Substitutions in a nanobody against a Caenispirillum GIY-YIG domain-containing protein

Target sequence: MSSLSFLNYVLSGDRPANVPFVWRRSRSDFSWPTLGAIDPVREGLKGVPGVVVVWSQARHGRYIYVGQSRDLAAAVTMLRSDPAVDAYGARQLNVTWAPIGVAHRPGVVAYLRRVLDPAVDRCSLDDRWPVGSAVRPLSVPLPA

Starting nanobody: EVQLVESGGGLVQAGGSLRLSCVASGITISSRVLAWYRQPPGNERDWVATIYLSSTLYADSVKGRFTVSRDNAKNTLYLQMNSLEPEDTATYYCWDYLTNIWGQGTLVTVSS

A model of the two together, with the target as the first chain:
Amino acid sequence: MSSLSFLNYVLSGDRPANVPFVWRRSRSDFSWPTLGAIDPVREGLKGVPGVVVVWSQARHGRYIYVGQSRDLAAAVTMLRSDPAVDAYGARQLNVTWAPIGVAHRPGVVAYLRRVLDPAVDRCSLDDRWPVGSAVRPLSVPLPA
Amino acid sequence: EVQLVESGGGLVQAGGSLRLSCVASGITISSRVLAWYRQPPGNERDWVATIYLSSTLYADSVKGRFTVSRDNAKNTLYLQMNSLEPEDTATYYCWDYLTNIWGQGTLVTVSS
Repeated sequence: MSSLSFLNYVLSGDRPANVPFVWRRSRSDFSWPTLGAIDPVREGLKGVPGVVVVWSQARHGRYIYVGQSRDLAAAVTMLRSDPAVDAYGARQLNVTWAPIGVAHRPGVVAYLRRVLDPAVDRCSLDDRWPVGSAVRPLSVPLPA
Repeated sequence: EVQLVESGGGLVQAGGSLRLSCVASGITISSRVLAWYRQPPGNERDWVATIYLSSTLYADSVKGRFTVSRDNAKNTLYLQMNSLEPEDTATYYCWDYLTNIWGQGTLVTVSS
């Protein structure tokens, strides 16, 4: 994290001091959930704002999609039935997420899309939850 | 140790208002994903509202009638419930996403 990134992080007040940035695993078995099988309600995702990442277990772990939502439960549901994402087979895709406030979500998405180069550029999530106009990349740890 | 303690439940007539409180200890609520859930008698627990930083989201059944808020100085989460209906009768729980800790709940009964 650069000095400017650290100052922006500290001054924004958006990152909780006692909540680590961690890509989440299934609560039931601590695995990376499968997009086609996850129950987002049982994972407690209703109303949770954040970033979502989808990757294939095949093809050397190819990243498929990166997006954001104000409601990660709805996001997971939409992703598993999105034609572009499901072309890779939702049951063969892993999904993870991180809760992130609105101030940082666009920057995190911009950073991850650049670094991970996901195979799907846009899907139904981008229509429902478009990224805001001010998009400076904000580096975060990469998933898996 | 994380603890969440709900209060403010009771009996209220339809159309009335009630404000629930959830006092948290062991966490700082200003930086947490927190939610209200409710469990109607004989039914599963249903999501009501989530708050995280400046973001709030509500179940369609309560949108426009319920408002979630917090007082960071008191480390307390609130649920303001207006225009109550008999269908709002339930035990209301607050919940911390990160720890998956629930409060003990507070009963709200809405009579016609």

The site is mostly loops of the target, including Arg24, Arg27, Gly44 to Pro49, Arg70, Asp71 and Ile100 to Val102, along with Trp97 and Pro99 in strands and Glu43 and Arg105 in helices. Numbering is sequential along each chain, not an antibody scheme. All structures and outcomes here are computed predictions, and none is measured.

Substitutions are always in the nanobody. Each variant is built from and compared with the baseline, the best design so far.

1. Val33Tyr and Thr50Leu come together. Val33, in CDR1, rests against target Val48 and Pro99, while Thr50, in CDR2, hydrogen-bonds to the target's Lys46 backbone and touches Gly47. Predicted binding is severely impaired. No reliable pose emerges. Tyrosine may be too bulky, and leucine cannot make a side-chain hydrogen bond, but the pair does not separate these effects.

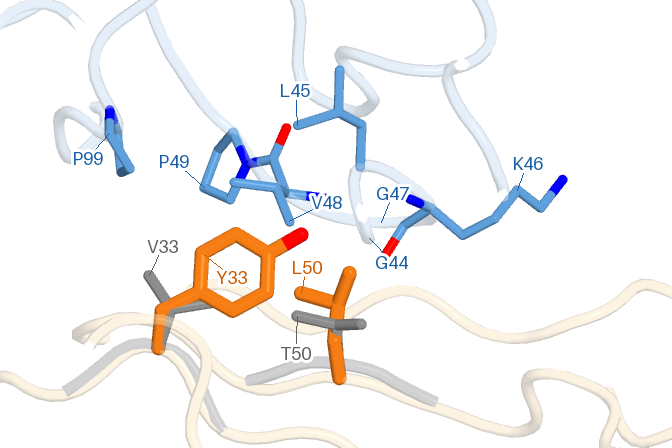
Val33Tyr and Thr50Leu on the earlier design's pose near target Lys46, Val48 and Pro99, with old side chains gray, new ones orange and target residues blue. Each close-up shows one of several predicted models, with close polar atoms joined by dashes; the discussion ignores those that don't recur across predictions.

2. Leu53Ser in CDR2 accompanies Tyr97Trp in CDR3. Leu53 touches target Asp14. Tyr97 lies against target Arg27 and Pro99, hydrogen-bonds to target Trp97, and bonds to Arg27 through its own backbone. The target is expected to be bound far worse than by the baseline. The model cannot place this variant with confidence, and either lost leucine packing or the larger ring could be responsible.

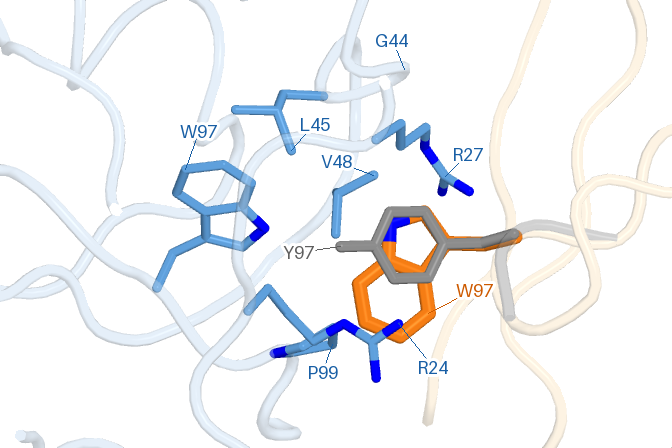
Tyr97Trp on the earlier design's pose, near target Arg27, Trp97 and Pro99.

3. Tyr97Phe removes only the hydroxyl from the ring beside target Arg27, Trp97 and Pro99. Predicted affinity falls sharply. The pose becomes uncertain, suggesting that this baseline depends on the hydrogen bond to target Trp97.

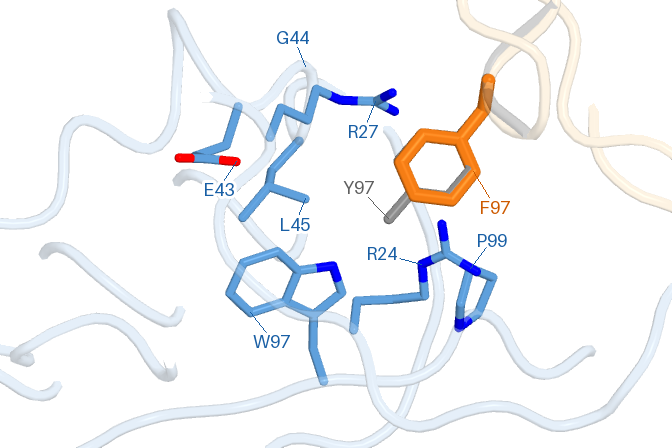
Tyr97Phe on the earlier design's pose, near target Arg27, Trp97 and Pro99.

4. Tyr52Leu is paired with Leu98Tyr. Tyr52, in CDR2, covers target Pro49, Pro99, Ile100 and Gly101, whereas Leu98, in CDR3, only grazes target Val19, Arg24 and Arg27. Modelled binding is greatly weakened. No dependable complex forms. Losing a flat ring against the prolines is a plausible cause, though Leu98Tyr may contribute.

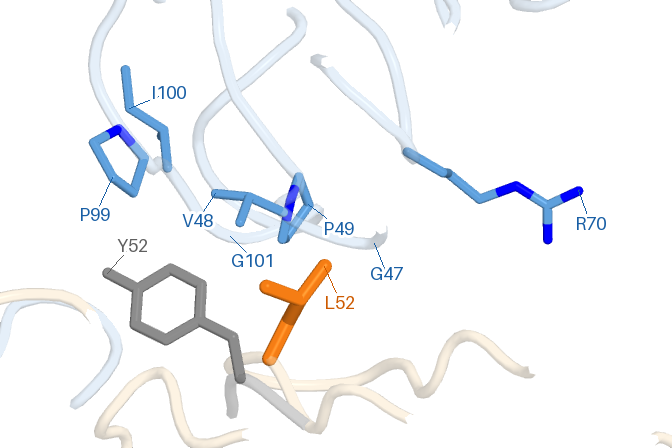
Tyr52Leu on the earlier design's pose, near target Pro49, Pro99 and Ile100.

5. Ser55Glu is combined with Tyr97Phe. Ser55, in CDR2, only brushes target Pro49, and Tyr97 still meets target Arg27, Trp97 and Pro99. The target is predicted to be bound better, and this variant becomes the baseline. Glu55 forms salt bridges with target Arg70 and Arg105, lies against Pro49 and Val102, and hydrogen-bonds to the Val102 backbone. Phe97 keeps the backbone bond to target Arg27 and nestles against Arg24, Leu45, Val48 and Pro99. Since Tyr97Phe alone fares badly, the glutamate probably supplies the anchoring that makes it acceptable.

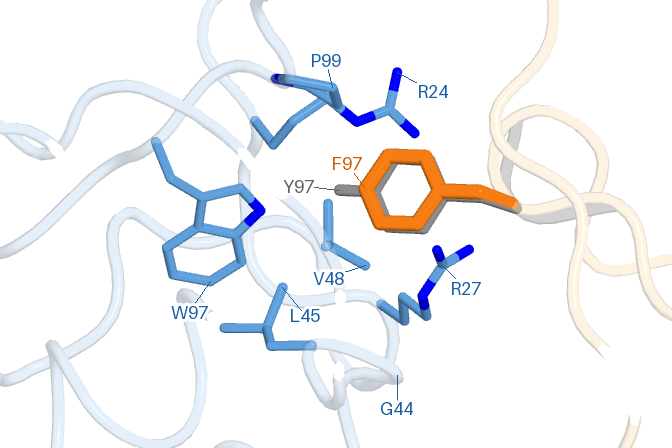
Tyr97Phe among target Arg24, Leu45, Val48 and Pro99.

6. Tyr52Leu, now alone, replaces the ring covering target Pro49, Pro99, Ile100 and Gly101. Computed affinity is much reduced. There is no trustworthy pose, even with Glu55 present. Leucine is hydrophobic too, so the ring's breadth and flatness probably matter.

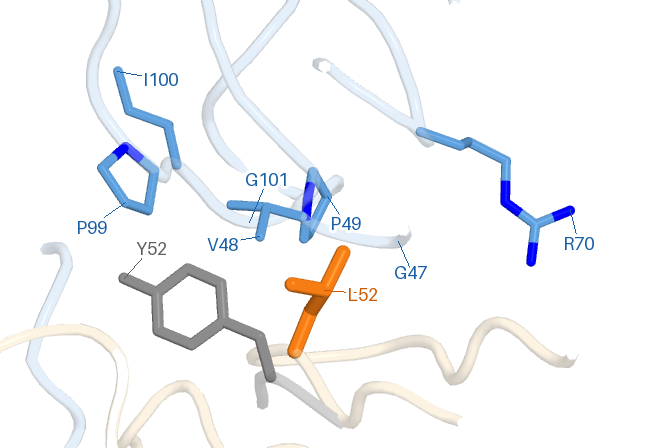
Tyr52Leu on the earlier design's pose, beside target Pro49, Pro99 and Gly101.

7. Ser31Gln alters a CDR1 residue that has no lasting target contact in this baseline. Predicted binding is essentially preserved, and the baseline stays. Gln31 only skims target Asn18, apparently too lightly to matter.

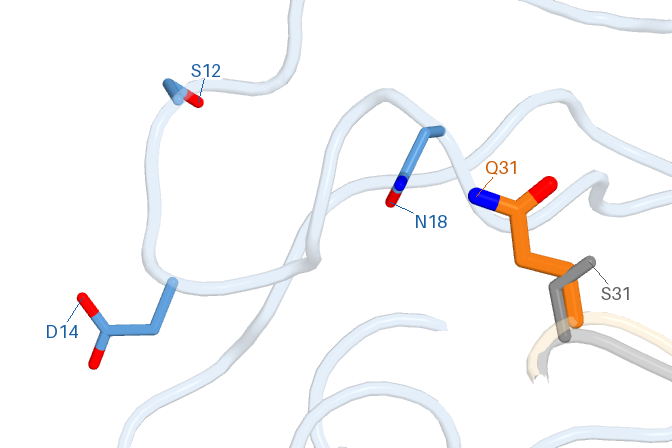
Ser31Gln near target Ser12, Asp14 and Asn18.

8. Ser31Val puts a small, branched hydrophobic group at the same unengaged position. The model expects the target to be bound better, so Val31 joins the baseline. It makes only a glancing contact with target Gly13. Elsewhere, nanobody Thr50 gains packing against target Val48, and nanobody Asn100 loses it against target Arg27. These contacts do not clearly explain the gain.

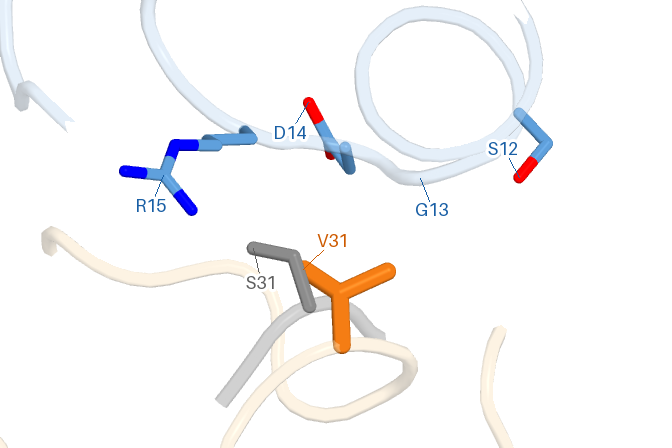
Ser31Val near target Ser12, Gly13, Asp14 and Arg15.

9. Thr28Val and Ser54Ile are introduced together. Thr28, in CDR1, makes no consistent target contact, and Ser54, in CDR2, grazes target Val102. Predicted affinity is reduced, and the pair is dropped. Val28 remains unengaged and Ile54 packs against target Val102, but nanobody Phe97 loses contact with target Leu45. The new packing may shift the nanobody unfavorably, though neither substitution is isolated.

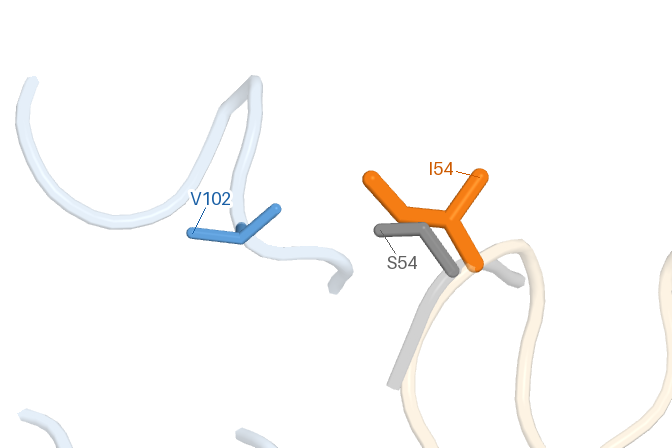
Ser54Ile beside target Val102.

10. Glu55Gln neutralizes the side chain that pairs with target Arg70 and Arg105 and meets Pro49 and Val102. Binding is predicted to be badly impaired. The model finds no convincing placement. Glutamine has nearly the same shape and can still hydrogen-bond, which points to the negative charge as the important feature.

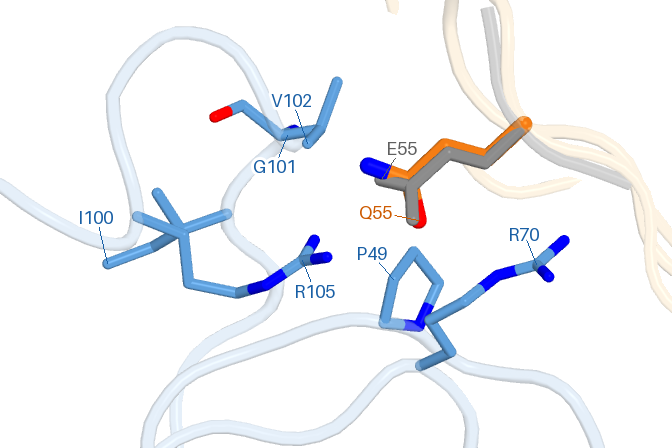
Glu55Gln on the earlier design's pose, near target Arg70, Val102 and Arg105.

11. Glu55Ser restores the starting residue in place of the glutamate bridging target Arg70 and Arg105. The target is expected to be bound far worse. Again the pose is unreliable. Serine offers neither reach nor charge, and the result echoes variant 3, which also has Phe97 without Glu55.

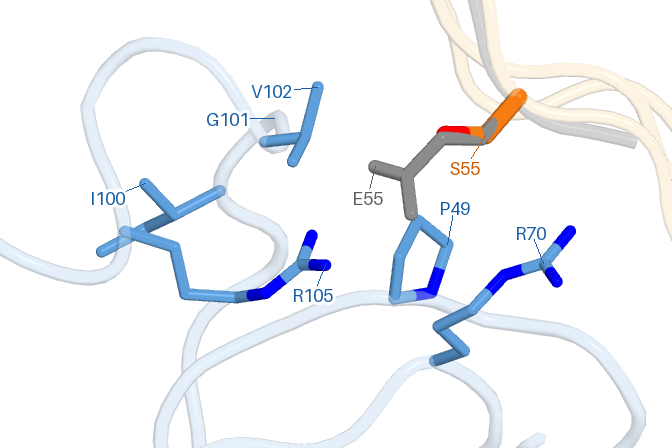
Glu55Ser on the earlier design's pose, near target Pro49, Arg70 and Arg105.

12. Phe97Ser removes the ring lying against target Leu45, Val48 and Pro99, at a residue whose backbone bonds to target Arg27. Modelled affinity drops steeply. No well-defined complex results. Serine could still offer the backbone bond, so the likely cost is leaving the hydrophobic patch uncovered.

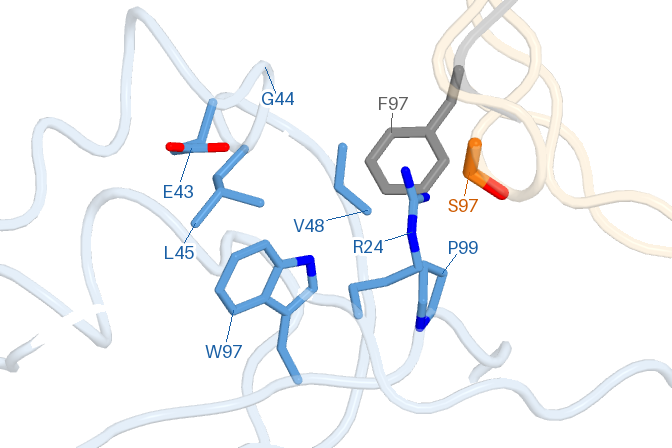
Phe97Ser near target Leu45, Val48 and Pro99.

13. Leu98Asp places an acid where leucine now leans on target Val19. Predicted binding improves, and Asp98 is carried forward. It forms a salt bridge with target Arg24. Nanobody Asn100 also regains target Arg27, while nanobody Thr50 loses its packing against target Val48. Pairing with the arginine is probably worth more than the leucine's hydrophobic contact.

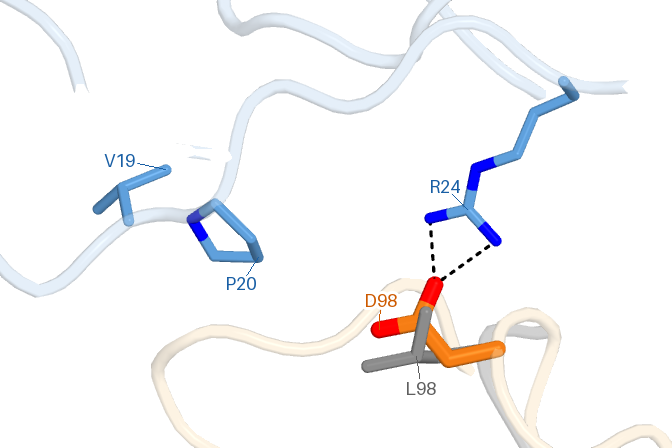
Leu98Asp near target Val19, Pro20 and Arg24.

14. Thr56Gln changes a CDR2 residue whose backbone hydrogen-bonds to target Arg70. The target is predicted to be bound about as well as before, so Thr56 stays. Gln56 has only marginal contact with Arg70, while nanobody Tyr52 gains a hydrogen bond to the target's Pro99 backbone. The changes may offset each other, or both may be minor.

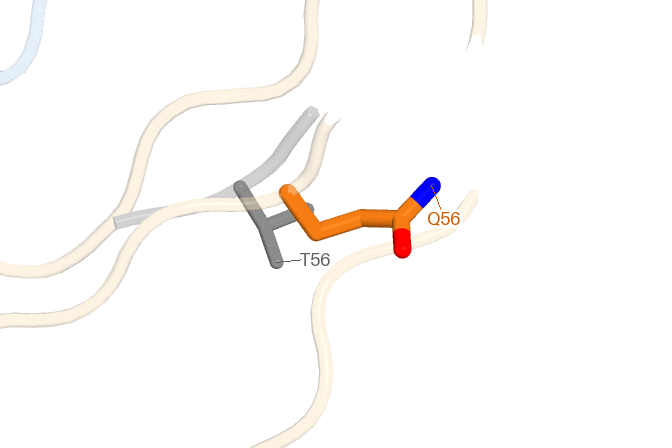
Thr56Gln, with no target residue close enough to be drawn.

15. Tyr52Gly comes with Leu57Glu, both in CDR2. Tyr52 covers target Pro49, Pro99 and Ile100, and Leu57 rests on target Gly47 and Asp71. Expected affinity is far lower. The variant has no credible pose. Glycine removes the ring entirely and glutamate may be repelled by Asp71, but their shares of the loss are unknown.

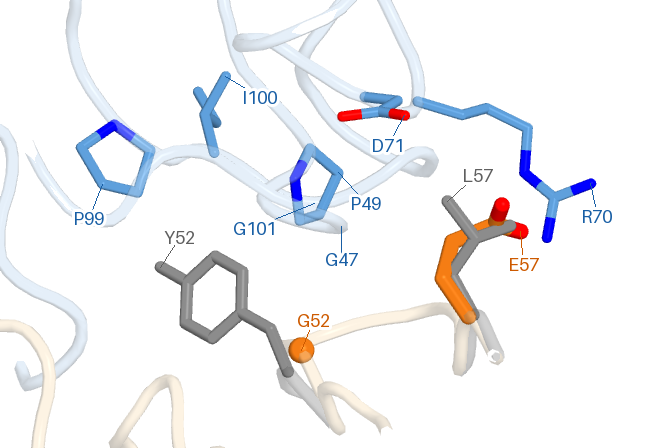
Tyr52Gly and Leu57Glu on the earlier design's pose, near target Pro49, Asp71 and Pro99.

16. Trp95Phe shrinks the CDR3 ring that lies over target Gly44. Computed binding is heavily impaired. The placement is no longer dependable. Glycine leaves the backbone exposed to a broad ring, and phenylalanine may cover it too poorly or give the nanobody's own loop less support.

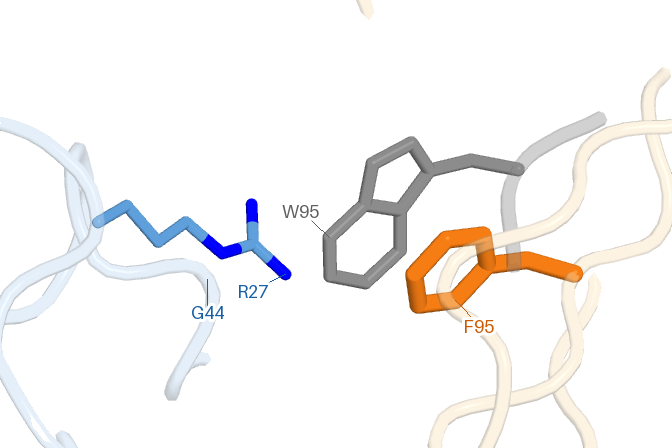
Trp95Phe near target Arg27 and Gly44.

17. Val33Tyr is paired with Asn100His. Val33 touches target Val48 and Pro99, and Asn100, in CDR3, touches target Arg27. The model expects the target to be bound much worse. It settles on no pose. Crowding by Tyr33 would fit both this result and variant 1, but that substitution is never tested alone.

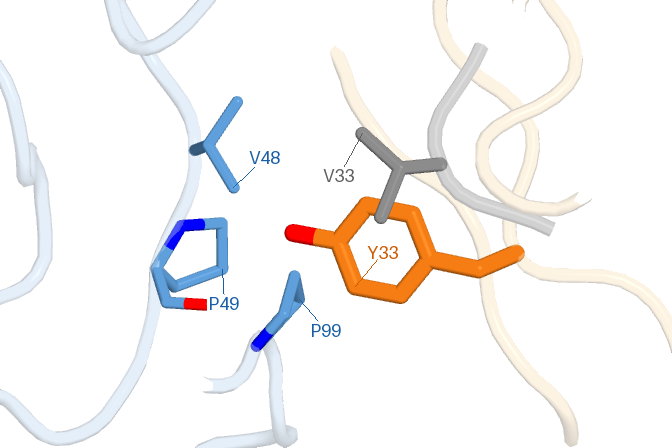
Val33Tyr near target Val48, Pro49 and Pro99.

18. Tyr52Phe takes the hydroxyl off the ring covering target Pro49, Pro99 and Ile100. Predicted affinity is about unchanged, and the baseline keeps Tyr52. Phe52 packs against the same residues. Together with variant 6, this suggests that the aromatic ring matters and its hydroxyl is dispensable.

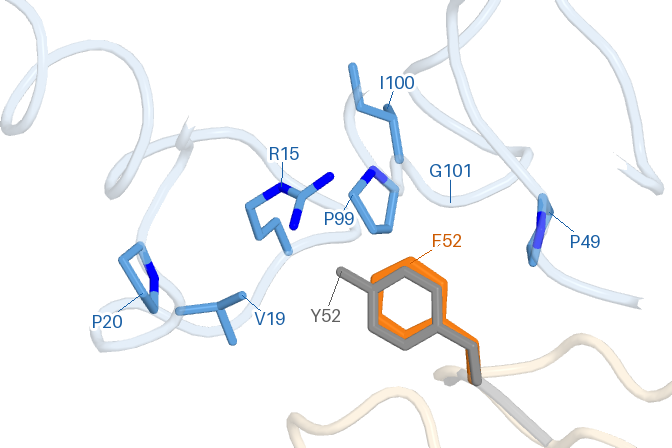
Tyr52Phe near target Pro49, Pro99 and Ile100.

The best design is variant 13, carrying Ser31Val, Ser55Glu, Tyr97Phe and Leu98Asp. Its interface is modelled with confidence, and its predicted binding is far better than that of the starting nanobody.

Final nanobody: EVQLVESGGGLVQAGGSLRLSCVASGITISVRVLAWYRQPPGNERDWVATIYLSETLYADSVKGRFTVSRDNAKNTLYLQMNSLEPEDTATYYCWDFDTNIWGQGTLVTVSS

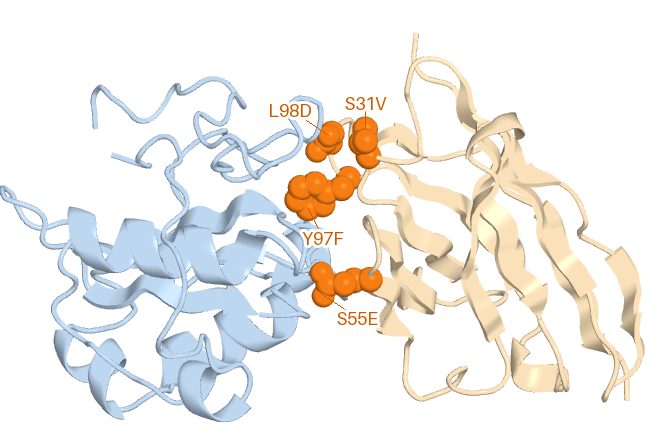
The whole final complex, with the target pale blue, the nanobody pale orange and side chains that differ from the start as orange spheres.

For this target, the predictions favor aromatic rings over the hydrophobic and glycine surfaces, and acids facing the arginines. Nanobody position 52 suits tyrosine or phenylalanine against target Pro49 and Pro99, and position 95 prefers tryptophan over target Gly44. Phenylalanine at 97 fits target Leu45, Val48 and Pro99, provided Glu55 is there to engage target Arg70 and Arg105. Whether it beats tyrosine in that setting is untested. Aspartate at 98 complements target Arg24, and valine is favored at 31, where it ends up against target Val19.

Nanobody Trp47, in the framework, and Thr50 hydrogen-bond to the target's Lys46 backbone, while Val33 and Leu57 add close packing. None of these is changed alone, so keeping them is a precaution. The predictions argue against removing the charge at 55, losing the ring at 52 or 97, shrinking the ring at 95 and, less certainly, putting a bulky residue at 33.